Scientist: Which surface of the target does this minibinder cover? The target is a gliding motility-associated C-terminal domain-containing protein from Bacteroidota.

Target sequence: EGEAEGCTEISFRTQGGADIGKTQYGFSPNGDGIRDFWEIEGIENYPENSVSVFNRWGDLVFQVEGYDNRSRVFTGEANKLTGLGGGRLPSGTYFFRIHTGHGNSSREVKGFVVLKR

Starting binder: QRIIWRGIVFDVERDKDGNLTIIISEDGVEPIRATGKVPKDYTIKSVNDVAELFRDPDFNFDFDLLFDFLFNKSPEQRRFFDKFLELLELAFQ

This is the structural model for those sequences.
Amino acid sequence: EGEAEGCTEISFRTQGGADIGKTQYGFSPNGDGIRDFWEIEGIENYPENSVSVFNRWGDLVFQVEGYDNRSRVFTGEANKLTGLGGGRLPSGTYFFRIHTGHGNSSREVKGFVVLKR
Amino acid sequence: QRIIWRGIVFDVERDKDGNLTIIISEDGVEPIRATGKVPKDYTIKSVNDVAELFRDPDFNFDFDLLFDFLFNKSPEQRRFFDKFLELLELAFQ
Repeated sequence: EGEAEGCTEISFRTQGGADIGKTQYGFSPNGDGIRDFWEIEGIENYPENSVSVFNRWGDLVFQVEGYDNRSRVFTGEANKLTGLGGGRLPSGTYFFRIHTGHGNSSREVKGFVVLKR
Repeated sequence: QRIIWRGIVFDVERDKDGNLTIIISEDGVEPIRATGKVPKDYTIKSVNDVAELFRDPDFNFDFDLLFDFLFNKSPEQRRFFDKFLELLELAFQ
């Protein structure tokens, strides 16, 4: 049978900051040092994660394994779309999917992040 | 309680425990449902008050439905979704 779910969750909850679960975010990558990237609350407790971001049309525009609120973050720049990287995304609402865990301990958080320039 | 904005109807229901349900609808489109808990004295007078709740992390949307809108939209769903997104974006500044 699979791994014990309680052990994983208890460890993260008792030793880390906030847990993942927030579904509505906003950020403003305008270079003022405030909310210049999408900070996912609690993601640091799940270093083995997968984060996907879709535009309002359903196109995948950003995907990363190991989102860390540091070097692997969404700054409003696309790294997907037709296989080519790069591209400054316009202001608007983007939809995200965060996946953590494996098997029976798998978790998924869906939500939106509003990008304001 | 009912607020109308650009053809979209917001039906707001509050129970005695402070649980709020907002049904966001337009003819011909499956309604978006949002639920959450608000302070007892929270007052909703306009669509802007509704939009402020959309920033609240304790407010929950049916994200399976929202993702369906994302991928499978009729023209009617498209117009509705676009207006809904405009409201969200105003709420986040």

Colleague: It covers a face made of strands and their neighboring loops. The target's Phe54, Phe95 and Phe112 offer nonpolar surface, while its Arg56 and Lys110 bring positive charge. The binder meets these mainly through its second and third helices and a loop. Every structure and binding outcome here is a prediction from computer modeling, with nothing measured.

Scientist: Each mutant builds on the running best, initially the starting binder. What comes of changing phenylalanine 54 to glutamine and leucine 85 to threonine?

Colleague: Predicted binding is much weaker. In the binder's first helix, Phe54 only grazes the target, whereas Gln54 rests on target Phe112. In the third helix, Leu85 lies against target Arg56, Thr93 and Phe95; threonine keeps Phe95 and makes a backbone hydrogen bond with Thr93. Both changes give up nonpolar surface and the whole binder shifts, so neither can be blamed alone.

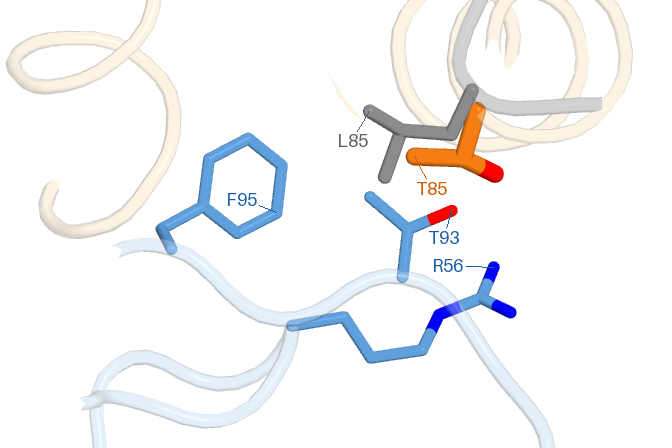
Leucine 85 to threonine near target Arg56, Thr93 and Phe95, with the old binder overlaid on the new pose, the old side chain gray, the new orange and target residues blue. Only one of the repeated predictions is pictured each time, with dashes for its possible hydrogen bonds; the text goes by what most predictions agree on, which may be fewer bonds.

Scientist: And aspartate 56 to glutamate with phenylalanine 92 to leucine?

Colleague: Predicted binding is essentially unchanged. The binder's loop loses its backbone hydrogen bonds from positions 56 and 59 to target Gln24. Leu92, in the third helix, keeps target Phe112 and Val114 but lets go of Tyr25. Those lost contacts seem dispensable here.

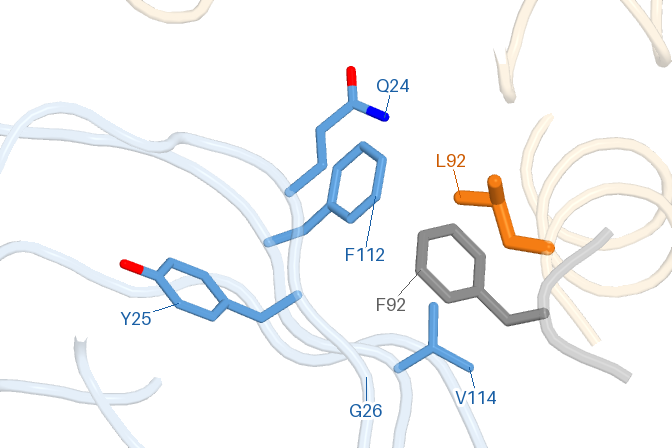
Phenylalanine 92 to leucine, with target Tyr25, Phe112 and Val114.

Scientist: What about phenylalanine 63 to leucine and leucine 88 to glutamate?

Colleague: This mutant is predicted to bind more weakly. In the second helix, Phe63 touches target Thr23, Lys110, Gly111 and Phe112, and the shorter leucine misses Lys110. Glu88 still meets target Phe112, but puts a charge against a nonpolar ring. Either could be costly.

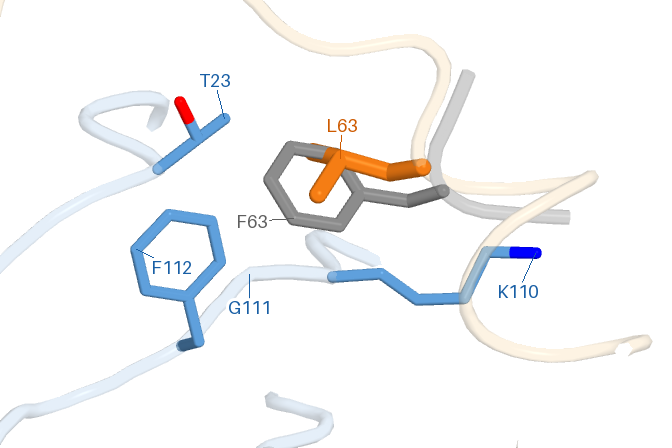
Phenylalanine 63 to leucine, with target Thr23, Lys110, Gly111 and Phe112.

Scientist: Suppose we change phenylalanine 67 to arginine and aspartate 82 to glutamate.

Colleague: That is expected to reduce affinity. The binder's Phe67 sits against target Phe54, Phe95, Phe96, Arg97 and Lys110. Arginine finds no lasting contact there, and the salt bridge from binder Asp64 to Lys110 disappears too. Glu82 preserves the salt bridge to target Arg56, so I suspect the lost ring matters more.

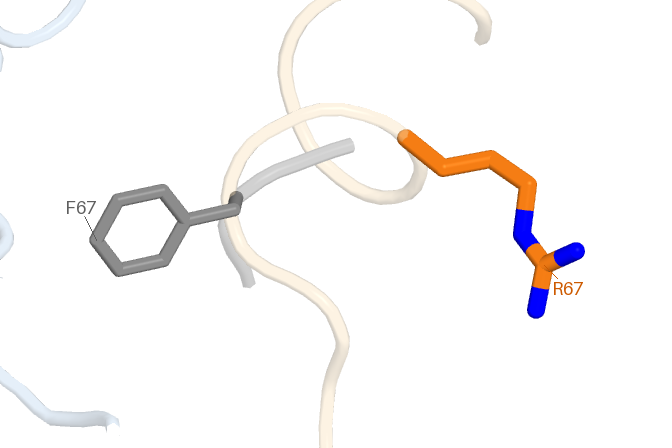
Phenylalanine 67 to arginine, with the old binder overlaid on the new pose.

Scientist: How does phenylalanine 59 to histidine fare alongside aspartate 64 to leucine?

Colleague: Predicted binding is weaker. His59 only brushes target Gln24, though nearby binder residues form new backbone hydrogen bonds to it. Leucine cannot replace Asp64's salt bridge to target Lys110, and binder Phe61 leaves target Phe112. The missing charge pair is one plausible cause.

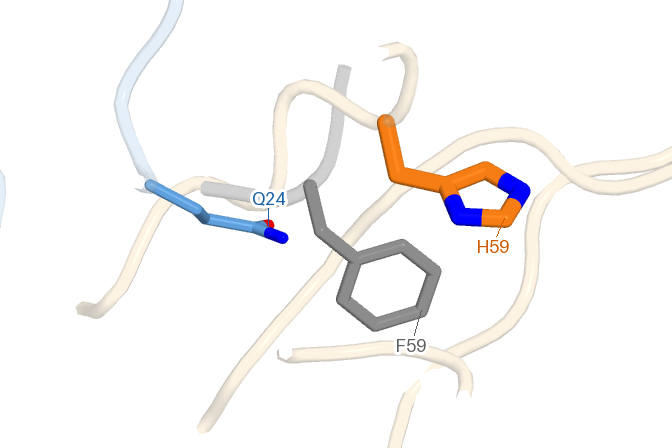
Phenylalanine 59 to histidine near target Gln24, with the old binder overlaid on the new pose.

Scientist: And phenylalanine 59 to histidine with phenylalanine 92 to methionine?

Colleague: The mutant is predicted to bind far more weakly. The binder shifts, and His59 trades the hydrogen bond to target Gln24 for a glancing touch on Arg13. Met92 keeps target Tyr25 and Val114, but both it and binder Phe61 lose Phe112. Both His59 mutants dislodge Phe61, hinting that this change disturbs the loop, although it never appears alone.

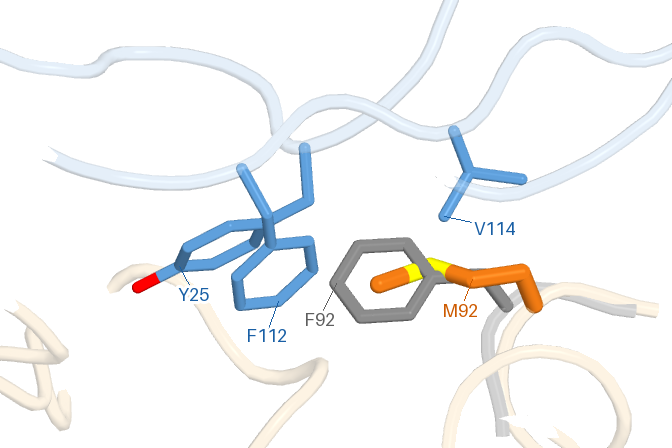
Phenylalanine 92 to methionine near target Tyr25, Phe112 and Val114, with the old binder overlaid on the new pose.

Scientist: What happens with leucine 70 to glycine and phenylalanine 80 to leucine?

Colleague: Affinity is expected to fall sharply. The binder's Leu70 fits against target Arg56, Gly58 and Phe95. Glycine has no side chain to fill that space and may also loosen the second helix. Position 80 has no lasting target contact either way, though it could affect the binder's own fold.

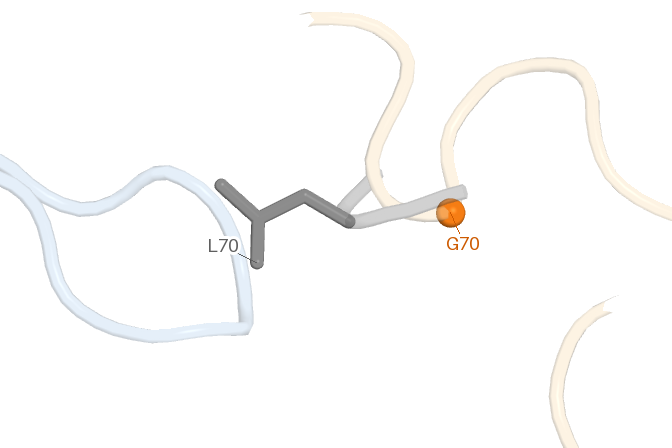
Leucine 70 to glycine, with the old binder overlaid on the new pose.

Scientist: Take phenylalanine 67 to tyrosine with leucine 85 to histidine.

Colleague: Predicted binding weakens. Tyr67 adds hydrogen bonds to the backbone of target Phe96 and Gly111, but loses Phe54 and Arg97. His85 stays on target Arg56 and Phe95 and hydrogen bonds to the Thr93 backbone. Polar groups must shed water to enter an interface, and these new bonds may not repay that cost.

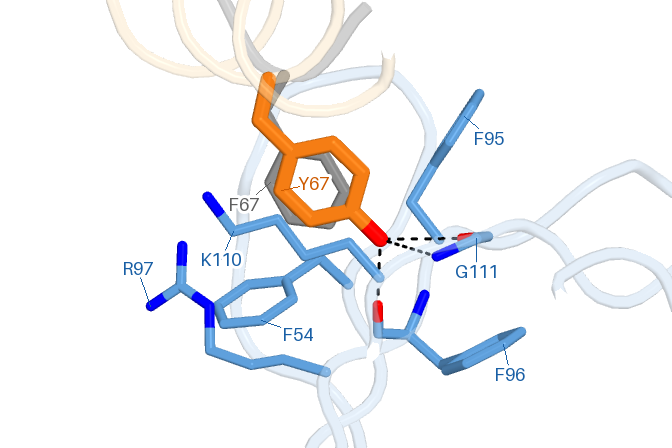
Phenylalanine 67 to tyrosine, with target Phe54, Phe95, Phe96, Arg97, Lys110 and Gly111.

Scientist: What of lysine 16 to aspartate and leucine 88 to glutamine?

Colleague: Expected affinity stays about level. The binder's loop position 16 makes no lasting target contact in either form. Gln88 keeps leucine's contact with target Phe112 and adds a hydrogen bond to Thr93, so this spot appears to tolerate a neutral polar side chain.

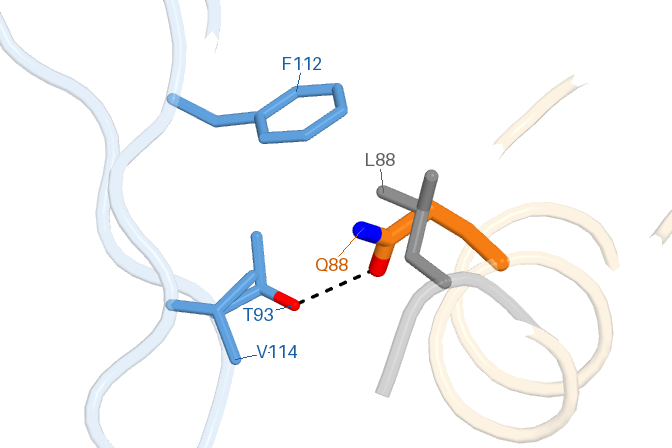
Leucine 88 to glutamine, with target Thr93, Phe112 and Val114.

Scientist: And aspartate 56 to histidine with lysine 83 to arginine?

Colleague: Predicted binding is about the same. The binder's His56 retains the hydrogen bond to target Gln24, which runs through backbone, and also touches Phe12. Position 83 stays clear of the target. Taken with the glutamate result, binder position 56 looks permissive.

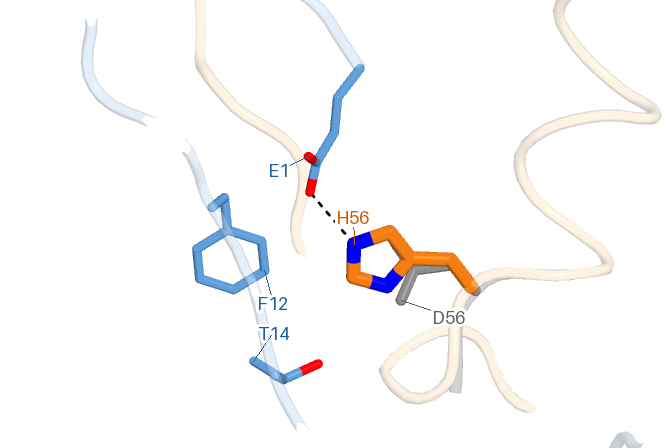
Aspartate 56 to histidine near target Glu1, Phe12 and Thr14, with the old binder overlaid on the new pose.

Scientist: How about phenylalanine 63 to methionine and leucine 85 to valine?

Colleague: This mutant is predicted to bind more tightly, and becomes the running best. Long, flexible Met63 keeps target Thr23, Gly111, Phe112 and also Lys110, which leucine missed. Val85 gives up target Thr93 but holds Arg56 and Phe95, and binder Phe81 now reaches Arg56. Valine resembles threonine in shape without the hydroxyl, so a compact nonpolar group may suit this spot. The credit cannot be divided between the changes.

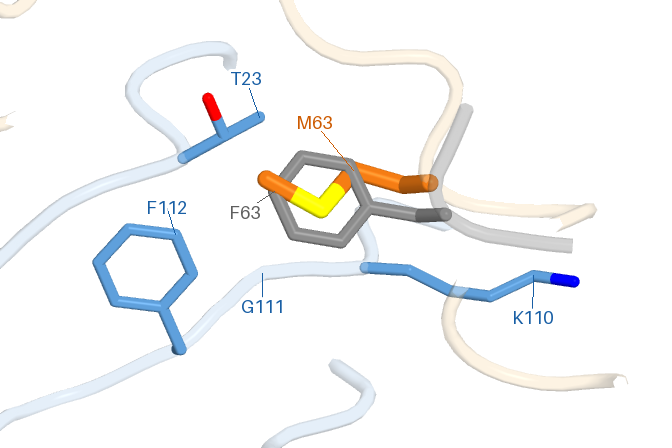
Phenylalanine 63 to methionine, with target Thr23, Lys110, Gly111 and Phe112.

Scientist: With Met63 and Val85 in place, what do glutamate 86 to aspartate and glutamate 89 to aspartate do?

Colleague: They are expected to enhance affinity, making this the running best. Glu86 has no lasting target contact, whereas Asp86 forms a salt bridge with target Arg56. Asp89 also pairs with Arg56 while keeping the Gly92 contact and the hydrogen bonds to Thr93. Binder Asp82 now makes a backbone hydrogen bond with Arg56. The charges are unchanged, so the shorter side chains probably position them better.

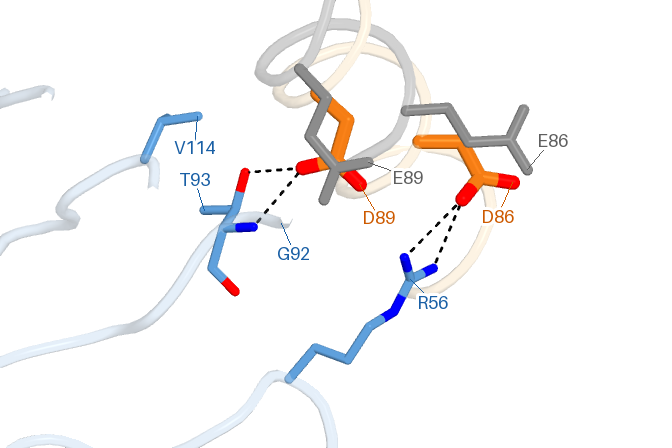
Glutamate 86 to aspartate and glutamate 89 to aspartate, with target Arg56, Gly92, Thr93 and Val114.

Scientist: Carrying those aspartates forward too, what about leucine 66 to isoleucine and leucine 70 to methionine?

Colleague: Predicted binding hardly moves. Ile66 settles against target Phe95, which Leu66 only skims in the running best. Met70 keeps target Phe54, Gly58 and Phe95 but loses Arg56. These nonpolar swaps seem roughly equivalent, so the running best stands.

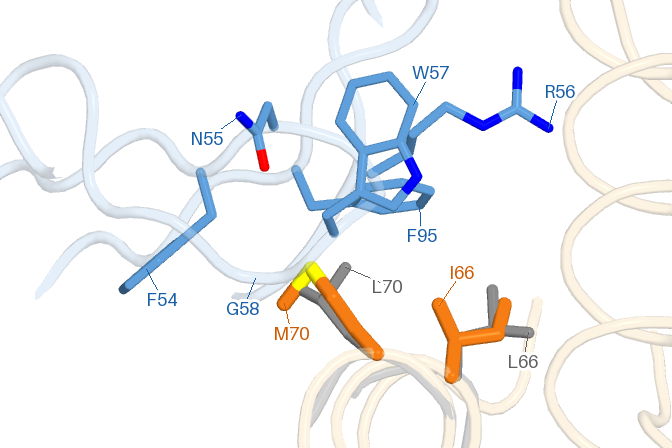
Leucine 66 to isoleucine and leucine 70 to methionine, with target Phe54, Arg56, Gly58 and Phe95.

Scientist: And valine 85 to tyrosine with leucine 88 to valine?

Colleague: The pair is expected to reduce affinity. Both new residues add contact with target Thr93, Tyr85 through a hydrogen bond to its backbone. However, binder Asp82 loses its hydrogen bond with target Arg56, and Asp86 loses its salt bridge. The bulky ring may be crowding that arrangement.

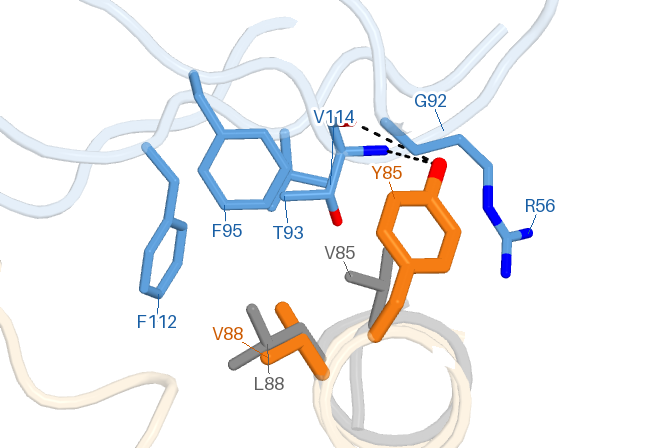
Valine 85 to tyrosine and leucine 88 to valine, with target Arg56, Thr93, Phe95 and Phe112.

Scientist: What follows from valine 85 to aspartate and aspartate 89 to histidine?

Colleague: Weaker binding is predicted. Asp85 gains a salt bridge to target Arg56 and hydrogen bonds to Thr93, but leaves Phe95. His89 holds none of the aspartate's contacts, and binder Asp82 and Asp86 lose their bonds to Arg56. Moving the acid one helical turn apparently fails to make up for these losses.

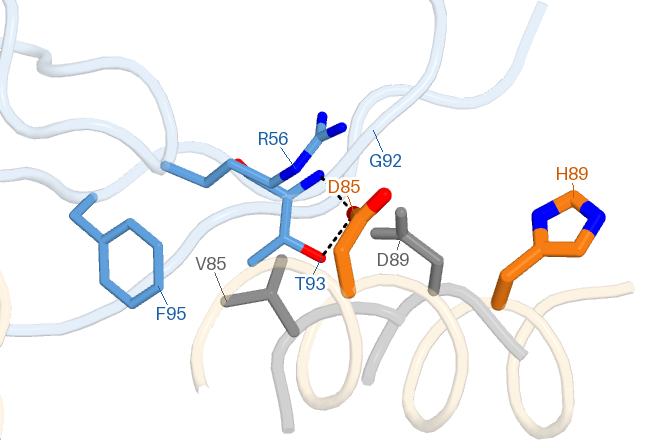
Valine 85 to aspartate and aspartate 89 to histidine, with target Arg56, Gly92, Thr93 and Phe95.

Scientist: How do aspartate 64 to glutamate and glutamine 93 to glutamate compare?

Colleague: Expected affinity is much the same. Glu64 keeps the salt bridge to target Lys110 and lies against it, but also approaches the like charge of target Glu108, which may offset any gain. The binder's terminal residue 93 only grazes target Lys116 in either form.

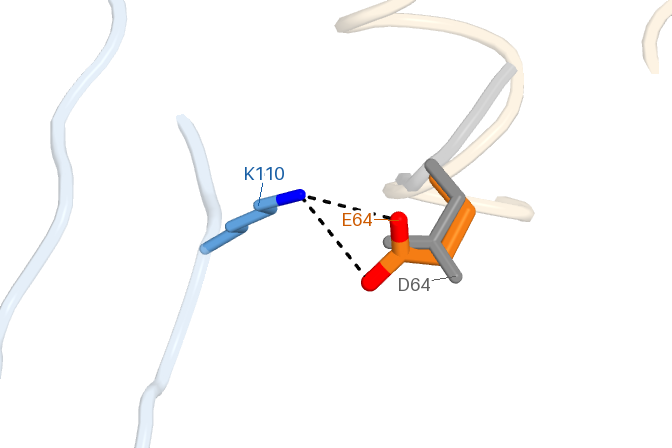
Aspartate 64 to glutamate, with target Lys110.

Scientist: And aspartate 64 to arginine with leucine 70 to glutamine?

Colleague: Predicted binding is far weaker. Arg64 replaces the salt bridge with a positive charge that scarcely meets target Lys110. Gln70 keeps target Phe95 and hydrogen bonds to the Asn55 backbone, but loses Phe54, Arg56 and Gly58. Both the charge reversal and the reduced nonpolar packing could contribute.

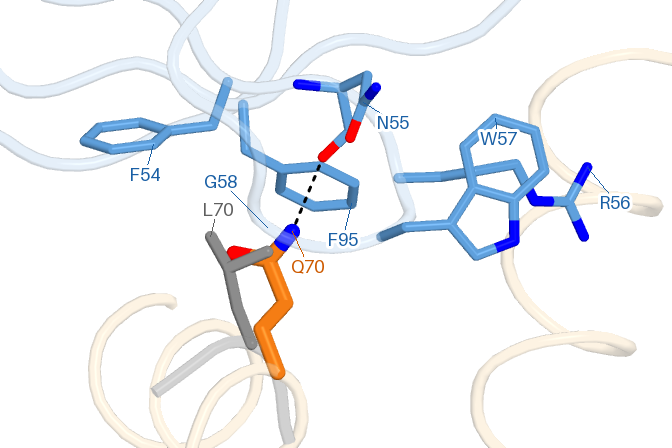
Leucine 70 to glutamine, with target Phe54, Asn55, Arg56, Gly58 and Phe95.

Scientist: What about lysine 73 to tryptophan and aspartate 89 to methionine?

Colleague: That mutant is predicted to bind more weakly. The binder's loop residue Lys73 hydrogen bonds to the backbone of target Trp57, while tryptophan finds no lasting contact. Met89 touches target Ser91, Gly92 and Val114, but gives up the Arg56 salt bridge and the Thr93 hydrogen bonds. The added packing seems a poor substitute.

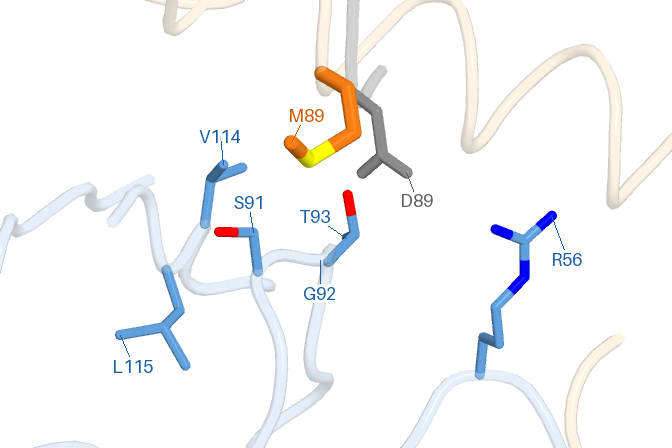
Aspartate 89 to methionine, with target Arg56, Ser91, Gly92, Thr93 and Val114.

Scientist: Which design comes out best overall?

Colleague: The one combining phenylalanine 63 to methionine, leucine 85 to valine, glutamate 86 to aspartate and glutamate 89 to aspartate. It is predicted to bind much more tightly than the starting binder, with a confidently modeled interface.

Final binder: QRIIWRGIVFDVERDKDGNLTIIISEDGVEPIRATGKVPKDYTIKSVNDVAELFRDPDFNFDMDLLFDFLFNKSPEQRRFFDKFVDLLDLAFQ

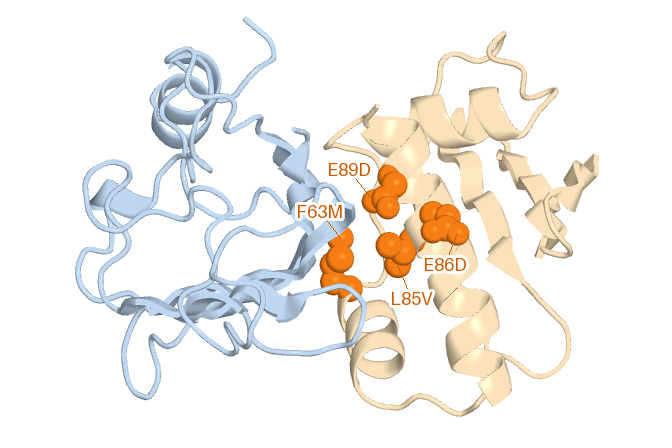
The final complex, with the target pale blue, the binder pale orange and side chains that differ from the start as orange spheres.

Scientist: So what does this target want from a binder?

Colleague: The predictions favor nonpolar side chains over target Phe95 and Phe112, flanked by acids. On the binder, that means phenylalanine at 67, leucine or methionine at 70, and methionine at 63 together with compact valine at 85, supported by Phe61, Phe71 and Phe81. They favor aspartates at 86 and 89 for target Arg56, with 89 also bonding to Thr93, and either acid at 64 for target Lys110.

Since the changes come in pairs, individual preferences remain inferences. Still, the predictions argue against glycine or glutamine at binder position 70, arginine or tyrosine at 67, histidine at 59, polar or bulky residues at 85, and removing the acid at 64 or 89. An extra hydrogen bond is not enough if it displaces nonpolar packing or an existing salt bridge.